# Shaping a helical minibinder against a Sphingobacterium Zn-ribbon protein

A phenylalanine on a loop at the very end of the target chain draws side chains from two helices of an 80-residue minibinder. The target is a DUF2116 family Zn-ribbon domain-containing protein from Sphingobacterium, possibly just one domain of it.

Target sequence: MKIAERVCIECNSTLKGRSDKRFCDDGCRNNYNNRLNSNQTSYVRTVNAVLRKNRKILMESLTEGHKVKVDKTILIEAGFQFDFFTHQYKTTAGKVYIFVYEYGYLPLKDDQFLLVKKFE

Starting binder: QPDELTEPEAYQAAQELMRVAREAPPEERVREARRVLRRYFRGRGRYRRLVREVLEAMRAGDVKRVMDLLFPFMYGKDAQ

The structures and effects described here all come from computation, not measurement.

That phenylalanine is the target's Phe119. Binder helix 1 meets it and the neighbouring loop residues, while helix 4 also reaches strands bearing the target's Tyr89 and Tyr97. Each design alters the running best, initially the starting binder, and is compared with it.

## 1. Glu7 to Arg and Tyr11 to Thr

Together, Glu7 to Arg and Tyr11 to Thr in helix 1 are predicted to be very harmful. Glu7 formed a salt bridge with the target's Lys67, while Tyr11 lay against target His66, Lys117, Lys118 and Phe119 and hydrogen-bonded to the Lys118 backbone. The new design has no reliable placement. Charge reversal and loss of the ring are both plausible causes.

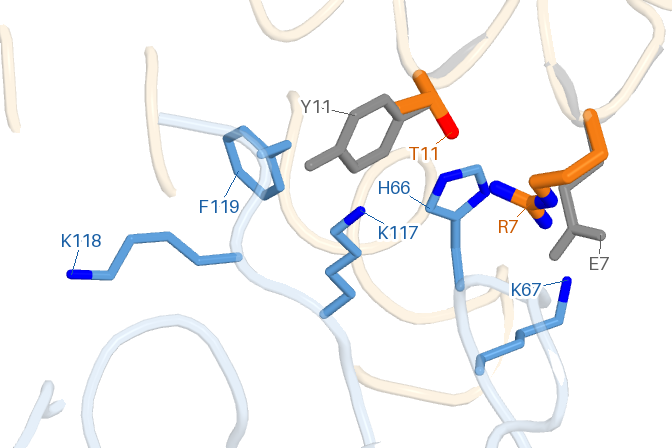
Glu7 to Arg and Tyr11 to Thr are laid onto the earlier pose near target His66, Lys67 and Phe119, with old side chains gray, new ones orange and target residues blue. The close-ups each come from a single predicted structure, whose polar contacts are dashed; the text goes by what most predictions agree on, which may be fewer bonds.

## 2. Phe71 to His

Phe71 to His, in helix 4, is expected to hurt. Phenylalanine touched the target's Tyr89, Tyr97 and Phe119. Histidine keeps Tyr97 and reaches Thr91 but loses the other rings, and binder Tyr11 loses its hold on Phe119. A smaller, more polar ring probably suits this aromatic patch less well.

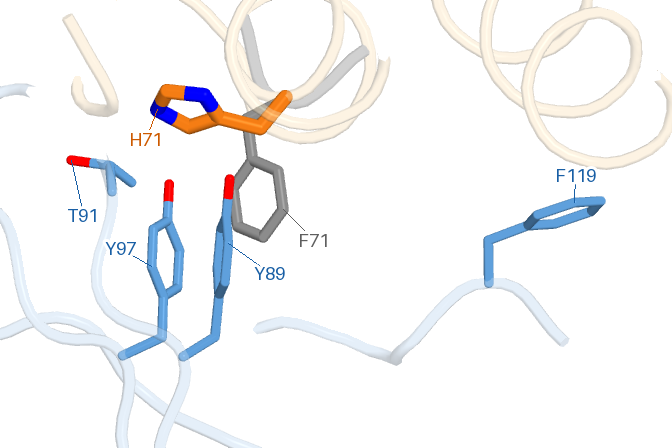
Phe71 to His is shown with target Tyr89, Thr91, Tyr97 and Phe119.

## 3. Phe71 to Tyr

Phe71 to Tyr is predicted to be helpful. Tyrosine retains the target's Tyr89, Tyr97 and Phe119 and extends to Phe99, while binder Tyr75 gains contact with Tyr97. Fuller coverage of the patch may outweigh the loss of binder Met67's contact with Phe119. This design becomes the running best.

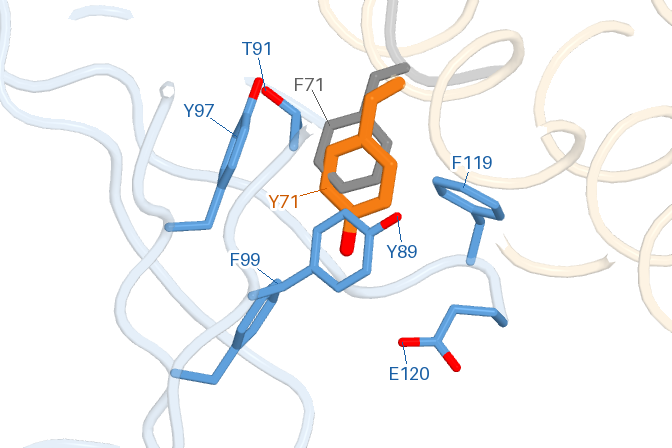
Phe71 to Tyr is shown among target Tyr89, Tyr97, Phe99 and Phe119.

## 4. Gln15 to Lys and Tyr75 to Phe

Combining Gln15 to Lys in helix 1 with Tyr75 to Phe in helix 4 is expected to hurt badly. Gln15 rested against the target's Phe119. Tyr75 touched target Tyr97, Val116 and Phe119 and hydrogen-bonded to the Lys117 backbone. No dependable complex emerges, and this pair alone cannot separate the added charge from the missing hydroxyl.

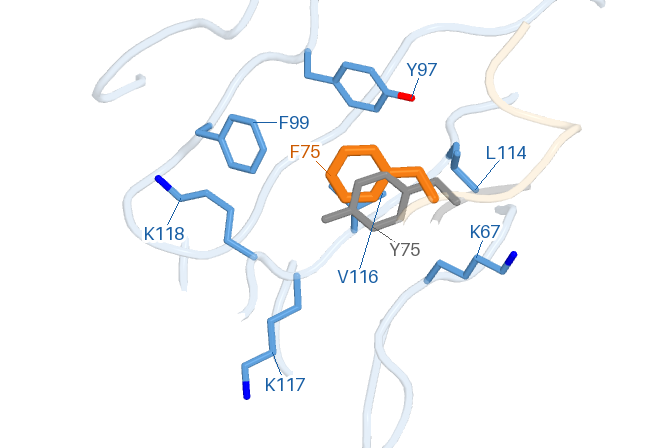
Tyr75 to Phe is shown near target Tyr97, Val116 and Lys117.

## 5. Gln15 to Phe and Arg22 to Leu

Gln15 to Phe with Arg22 to Leu, both in helix 1, is predicted to be strongly harmful. The design has no trustworthy pose. Leucine cannot reproduce Arg22's salt bridge to the target's Glu120, and a bulky ring at position 15 might crowd target Phe119. Either could be responsible.

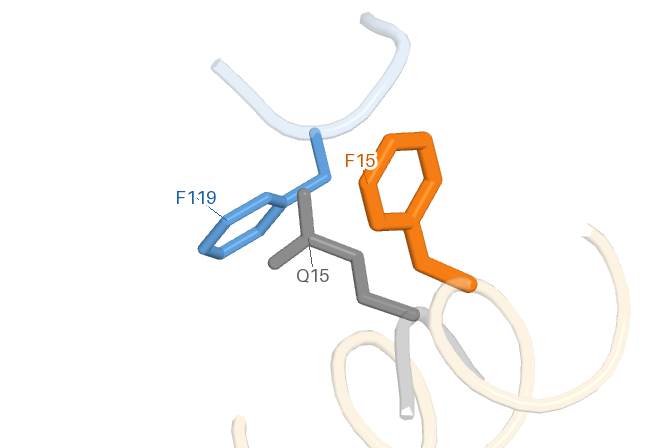
Gln15 to Phe is shown beside target Phe119.

## 6. Tyr75 to Phe

On its own, Tyr75 to Phe is expected to hurt severely. Again the binder cannot be placed with confidence, so this substitution would suffice to explain design 4. Phenylalanine keeps the ring and lacks only the hydroxyl, which suggests that the hydrogen bond to the target's Lys117 backbone anchors helix 4.

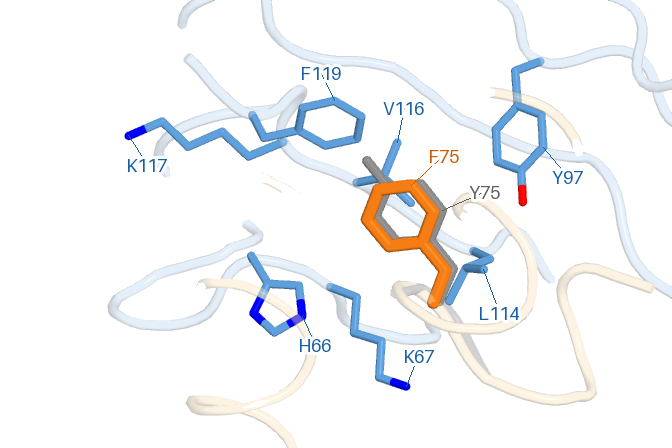
Tyr75 to Phe is shown with target Tyr97, Val116, Lys117 and Phe119.

## 7. Pro8 to Ser and Pro72 to Met

Pro8 to Ser in helix 1 and Pro72 to Met in helix 4 are together expected to help greatly. Direct contacts do not explain it: position 8 only grazes the target's His66, and position 72 has no persistent partner, before or after.

Elsewhere, binder Glu7 and Met74 gain contacts with target Lys67, and binder Lys64 settles against Tyr89, although Asp78 loses its salt bridge to target Lys69. Proline lacks the amide hydrogen used in helical hydrogen bonding, so replacing it may let the helices seat their other residues better. Both substitutions enter the running best, with neither's share known.

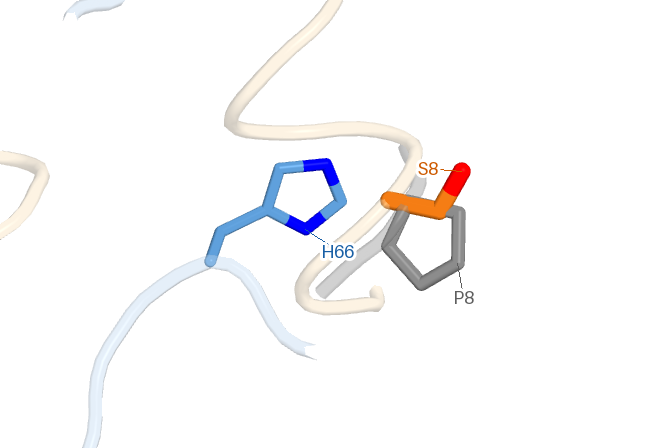
Pro8 to Ser is shown next to target His66.

## 8. Glu7 to Gln and Tyr71 to Val

Pairing Glu7 to Gln with Tyr71 to Val is predicted to be highly harmful. In the running best, Glu7 hydrogen-bonds to the target's His66 and Lys67, and Tyr71 spans the aromatic patch and hydrogen-bonds to target Glu120. The new binder finds no convincing position. Valine is probably too short for the patch and is a poor helix former, but the lost charge may also matter.

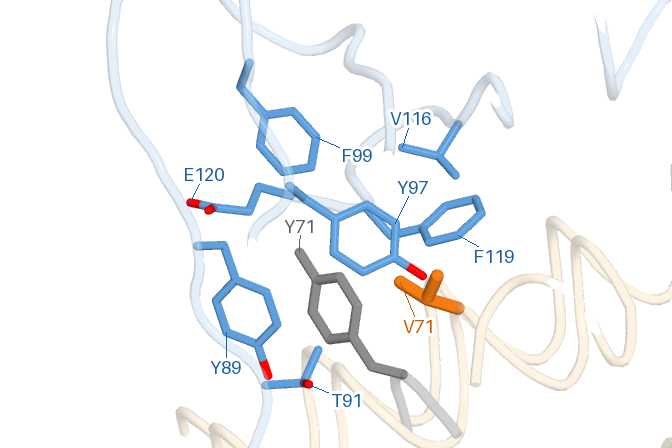
Tyr71 to Val is shown among target Tyr89, Tyr97, Phe99, Phe119 and Glu120.

## 9. Gln15 to Lys and Tyr71 to Phe

Gln15 to Lys together with Tyr71 to Phe is expected to hurt. Lysine still touches the target's Phe119, and phenylalanine keeps tyrosine's packing partners but cannot hydrogen-bond to Glu120. Binder Asp68 also slips off target Thr91. The lost bond or the new charge could account for the decline.

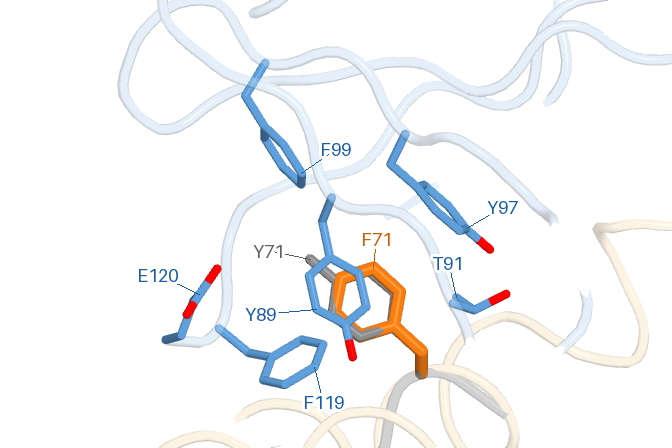
Tyr71 to Phe is shown with target Tyr89, Thr91, Tyr97, Phe119 and Glu120.

## 10. Tyr11 to Phe and Tyr71 to Met

The combination of Tyr11 to Phe and Tyr71 to Met is predicted to be helpful. Phe11 keeps the same target neighbours but gives up the bond to the Lys118 backbone. Met71 retains target Tyr89, Tyr97 and Phe119 while losing Thr91, Phe99 and Glu120. Meanwhile binder Gln15 shifts from Phe119 to Glu120, and Arg22 bonds to the Phe119 backbone.

Flexible methionine often fits well against aromatic rings and may permit this rearrangement, though the gain cannot be assigned to either substitution. Neither tyrosine hydroxyl appears essential. Both changes join the running best.

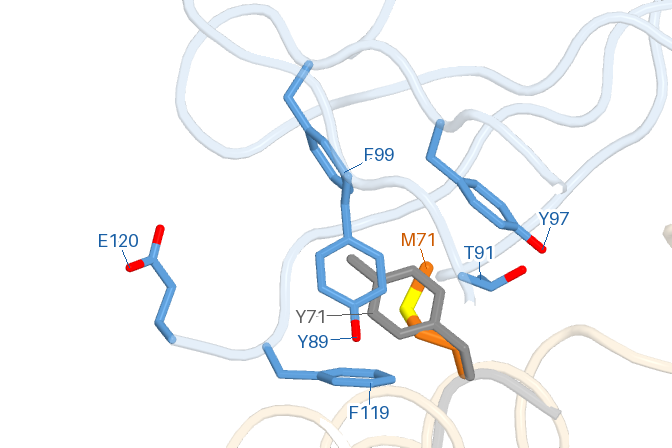
Tyr71 to Met is shown among target Tyr89, Tyr97, Phe99 and Phe119.

## 11. Glu7 to Ser and Asp68 to Glu

Glu7 to Ser in helix 1, with Asp68 to Glu in helix 4, is expected to hurt considerably. Serine only brushes the target's His66, where glutamate made hydrogen bonds, and no longer reaches Lys67. Asp68 linked target Tyr89, Thr91 and Thr92, but the longer Glu68 holds only Thr92. Both polar sites seem sensitive to side-chain length, though their effects are not separated.

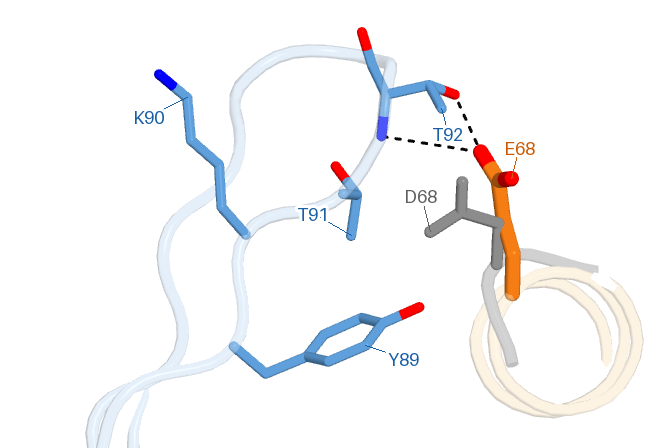
Asp68 to Glu is shown beside target Tyr89, Thr91 and Thr92.

## 12. Ala14 to Glu

Ala14 to Glu, in helix 1, is predicted to be very harmful. Alanine's methyl group sat against the target's Phe119. Glutamate instead forms a salt bridge with target Lys118, and binder Met18 loses Phe119 too. The new ion pair apparently cannot repay the disruption of close nonpolar packing around that ring.

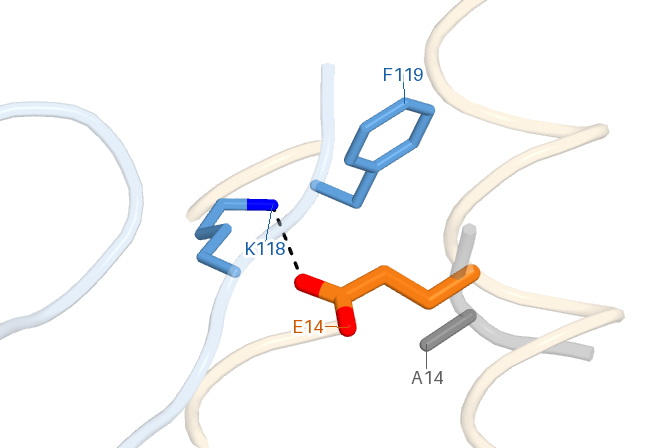
Ala14 to Glu is shown with target Lys118 and Phe119.

## 13. Phe11 to Tyr and Met74 to Leu

Phe11 to Tyr, combined with Met74 to Leu in helix 4, is expected to hurt sharply. Tyr11 adds hydrogen bonds to the target's Lys117 and Lys118 backbone, and Leu74 keeps methionine's contacts with Lys67 and Phe119. However, binder Glu7 loses its hold on target His66. Tyr11 served in earlier running bests, so the trouble may lie in branched leucine or in the combination.

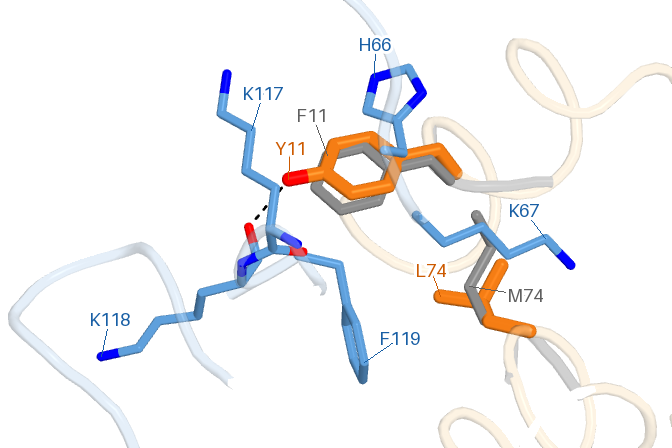
Phe11 to Tyr and Met74 to Leu are shown near target His66, Lys67, Lys118 and Phe119.

## 14. Ala79 to Pro and Gln80 to Val

In the binder's terminal loop, Ala79 to Pro and Gln80 to Val are jointly predicted to be strongly harmful. Ala79's backbone hydrogen-bonded to the target's Lys95, whereas proline has no lasting contact. Position 80 has none in either form. Proline may restrict the tail's shape, and distant contacts shift too, but these changes only partly explain so large an effect.

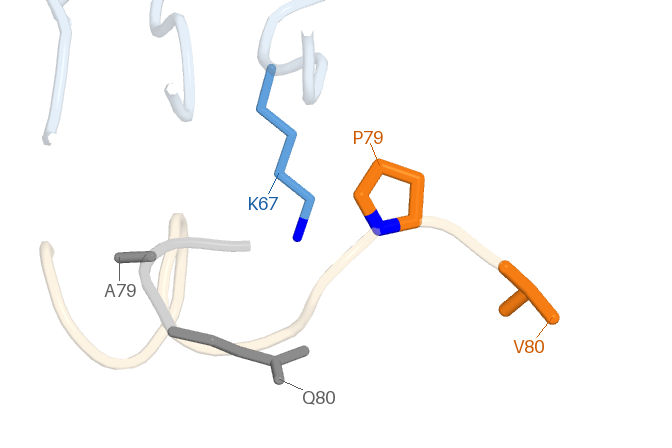
Ala79 to Pro and Gln80 to Val are shown with target Lys67, the old binder laid onto the new pose.

## 15. Glu7 to Lys and Leu70 to Arg

Glu7 to Lys along with Leu70 to Arg in helix 4 is expected to hurt badly. Lys7 touches the target's His66 and Phe119 without glutamate's hydrogen bonds. Arg70 abandons leucine's contact with Phe119, binder Ala14 also loses that ring, and Phe11 leaves target Lys117 and Lys118. Positive charge seems ill suited to a nonpolar site flanked by lysines, though either substitution could dominate.

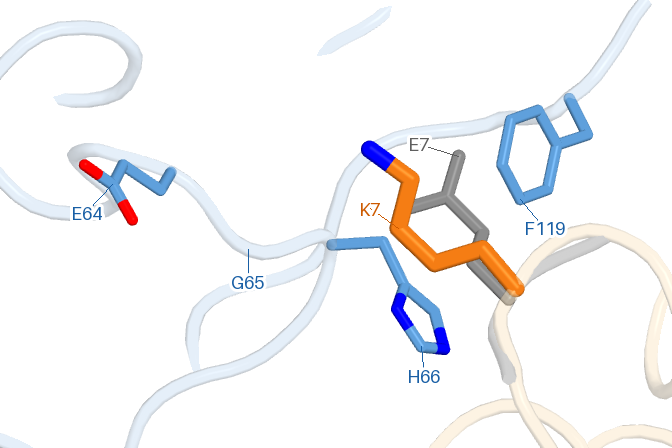
Glu7 to Lys is shown near target Gly65, His66 and Phe119, the old binder laid onto the new pose.

## 16. Glu7 to Gln and Asp68 to Glu

Glu7 to Gln plus Asp68 to Glu is predicted to be highly harmful. This time Glu68 preserves aspartate's contacts with the target's Tyr89, Thr91 and Thr92. Gln7 still touches target Lys67 but loses His66, and binder Arg22 and Lys64 lose backbone-mediated hydrogen bonds. The contacts cast suspicion on position 7, although Glu68 also appears in the much poorer design 11.

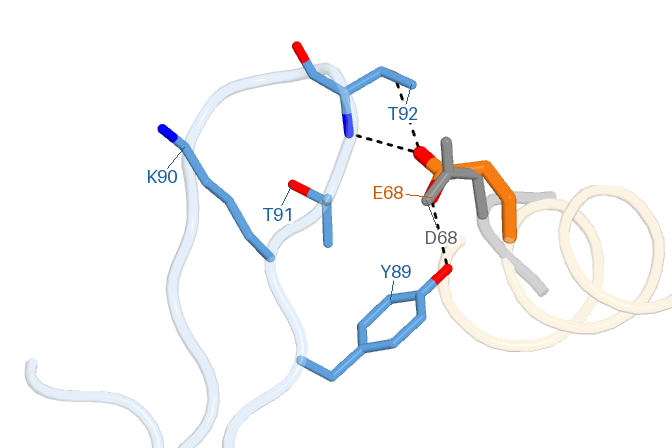
Asp68 to Glu is shown with target Tyr89, Lys90, Thr91 and Thr92.

## 17. Asp78 to Tyr

Asp78 to Tyr, at the end of helix 4, is expected to hurt greatly. Tyrosine keeps contact with the target's Lys67 and Leu114, and its backbone bonds to Lys69, but the salt bridge to Lys67 disappears. Binder Met74 also loses its bond to that lysine. This basic edge of the site probably prefers a small acid to a large ring.

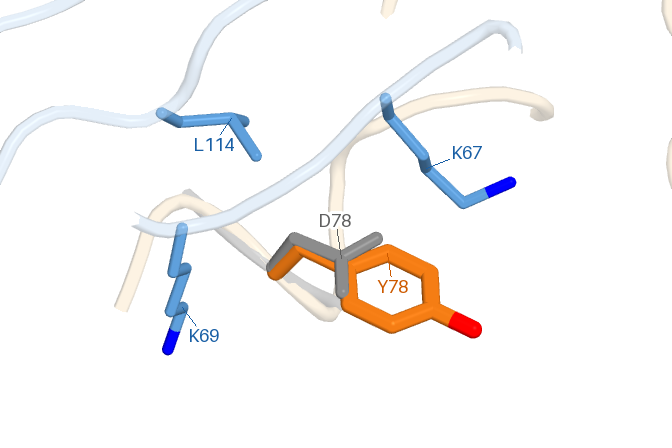
Asp78 to Tyr is shown with target Lys67, Lys69 and Leu114.

## 18. Gln15 to Lys and Met67 to Lys

Gln15 to Lys and Met67 to Lys, the latter in helix 4, are together predicted to be harmful. Lys15 trades glutamine's backbone bond to target Glu120 for contact with Phe119. The binder's new Lys67 stays against target Tyr89 and forms a salt bridge with Glu120, as Arg22 now does too. These ion pairs may not compensate for lost hydrogen bonds, including Arg22's to the Phe119 backbone.

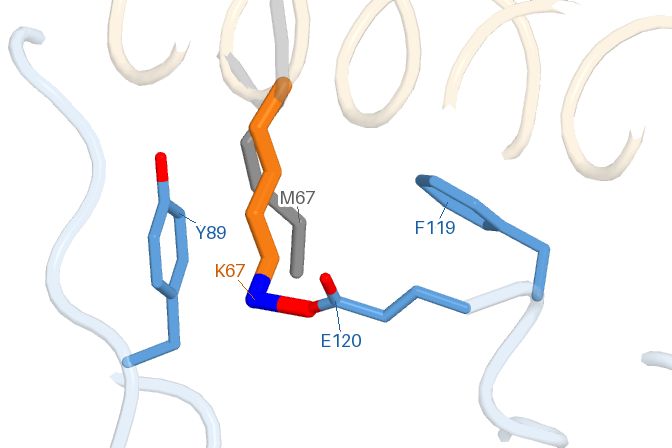
Met67 to Lys is shown with target Tyr89, Phe119 and Glu120.

## What this target wants from a binder

Design 10 is the overall best, with a confidently modelled interface predicted to be far better than the start. It carries Pro8 to Ser, Tyr11 to Phe, Phe71 to Met and Pro72 to Met.

Final binder: QPDELTESEAFQAAQELMRVAREAPPEERVREARRVLRRYFRGRGRYRRLVREVLEAMRAGDVKRVMDLLMMFMYGKDAQ

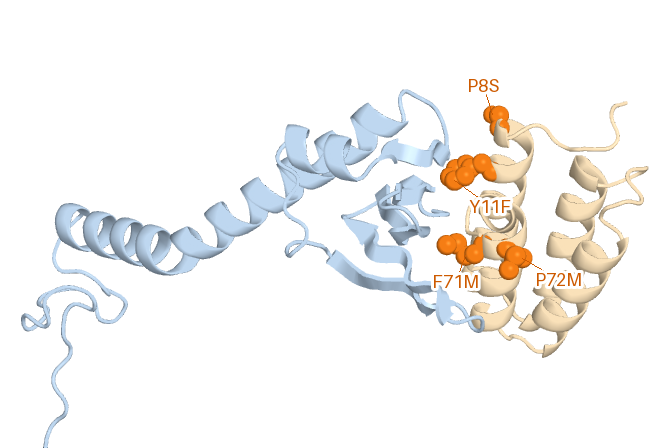
The final complex shows the target in pale blue, the binder in pale orange and the side chains that differ from the start as orange spheres.

The predictions favor a nonpolar enclosure for the target's Phe119, built from binder Phe11, Ala14, Met18, Leu70, Met71, Met74 and Tyr75. Position 11 suits an aromatic ring, and position 14 a small, uncharged side chain. Position 71 suits a large, mainly nonpolar residue such as methionine or tyrosine that also reaches target Tyr89 and Tyr97.

Around this core, they favor specific polar contacts. Single substitutions support binder Tyr75, with its hydroxyl, for the target's Lys117 backbone, and Asp78 for target Lys67. Paired substitutions suggest keeping binder Glu7 at target His66, Asp68 at Tyr89 and Thr92, and Gln15 and Arg22 along the target's terminal backbone.

The predictions argue against retaining both prolines at binder positions 8 and 72, against histidine at 71, and against charged residues in the enclosure around Phe119. A new salt bridge or hydrogen bond is not expected to help if it displaces the contacts that seat the helices.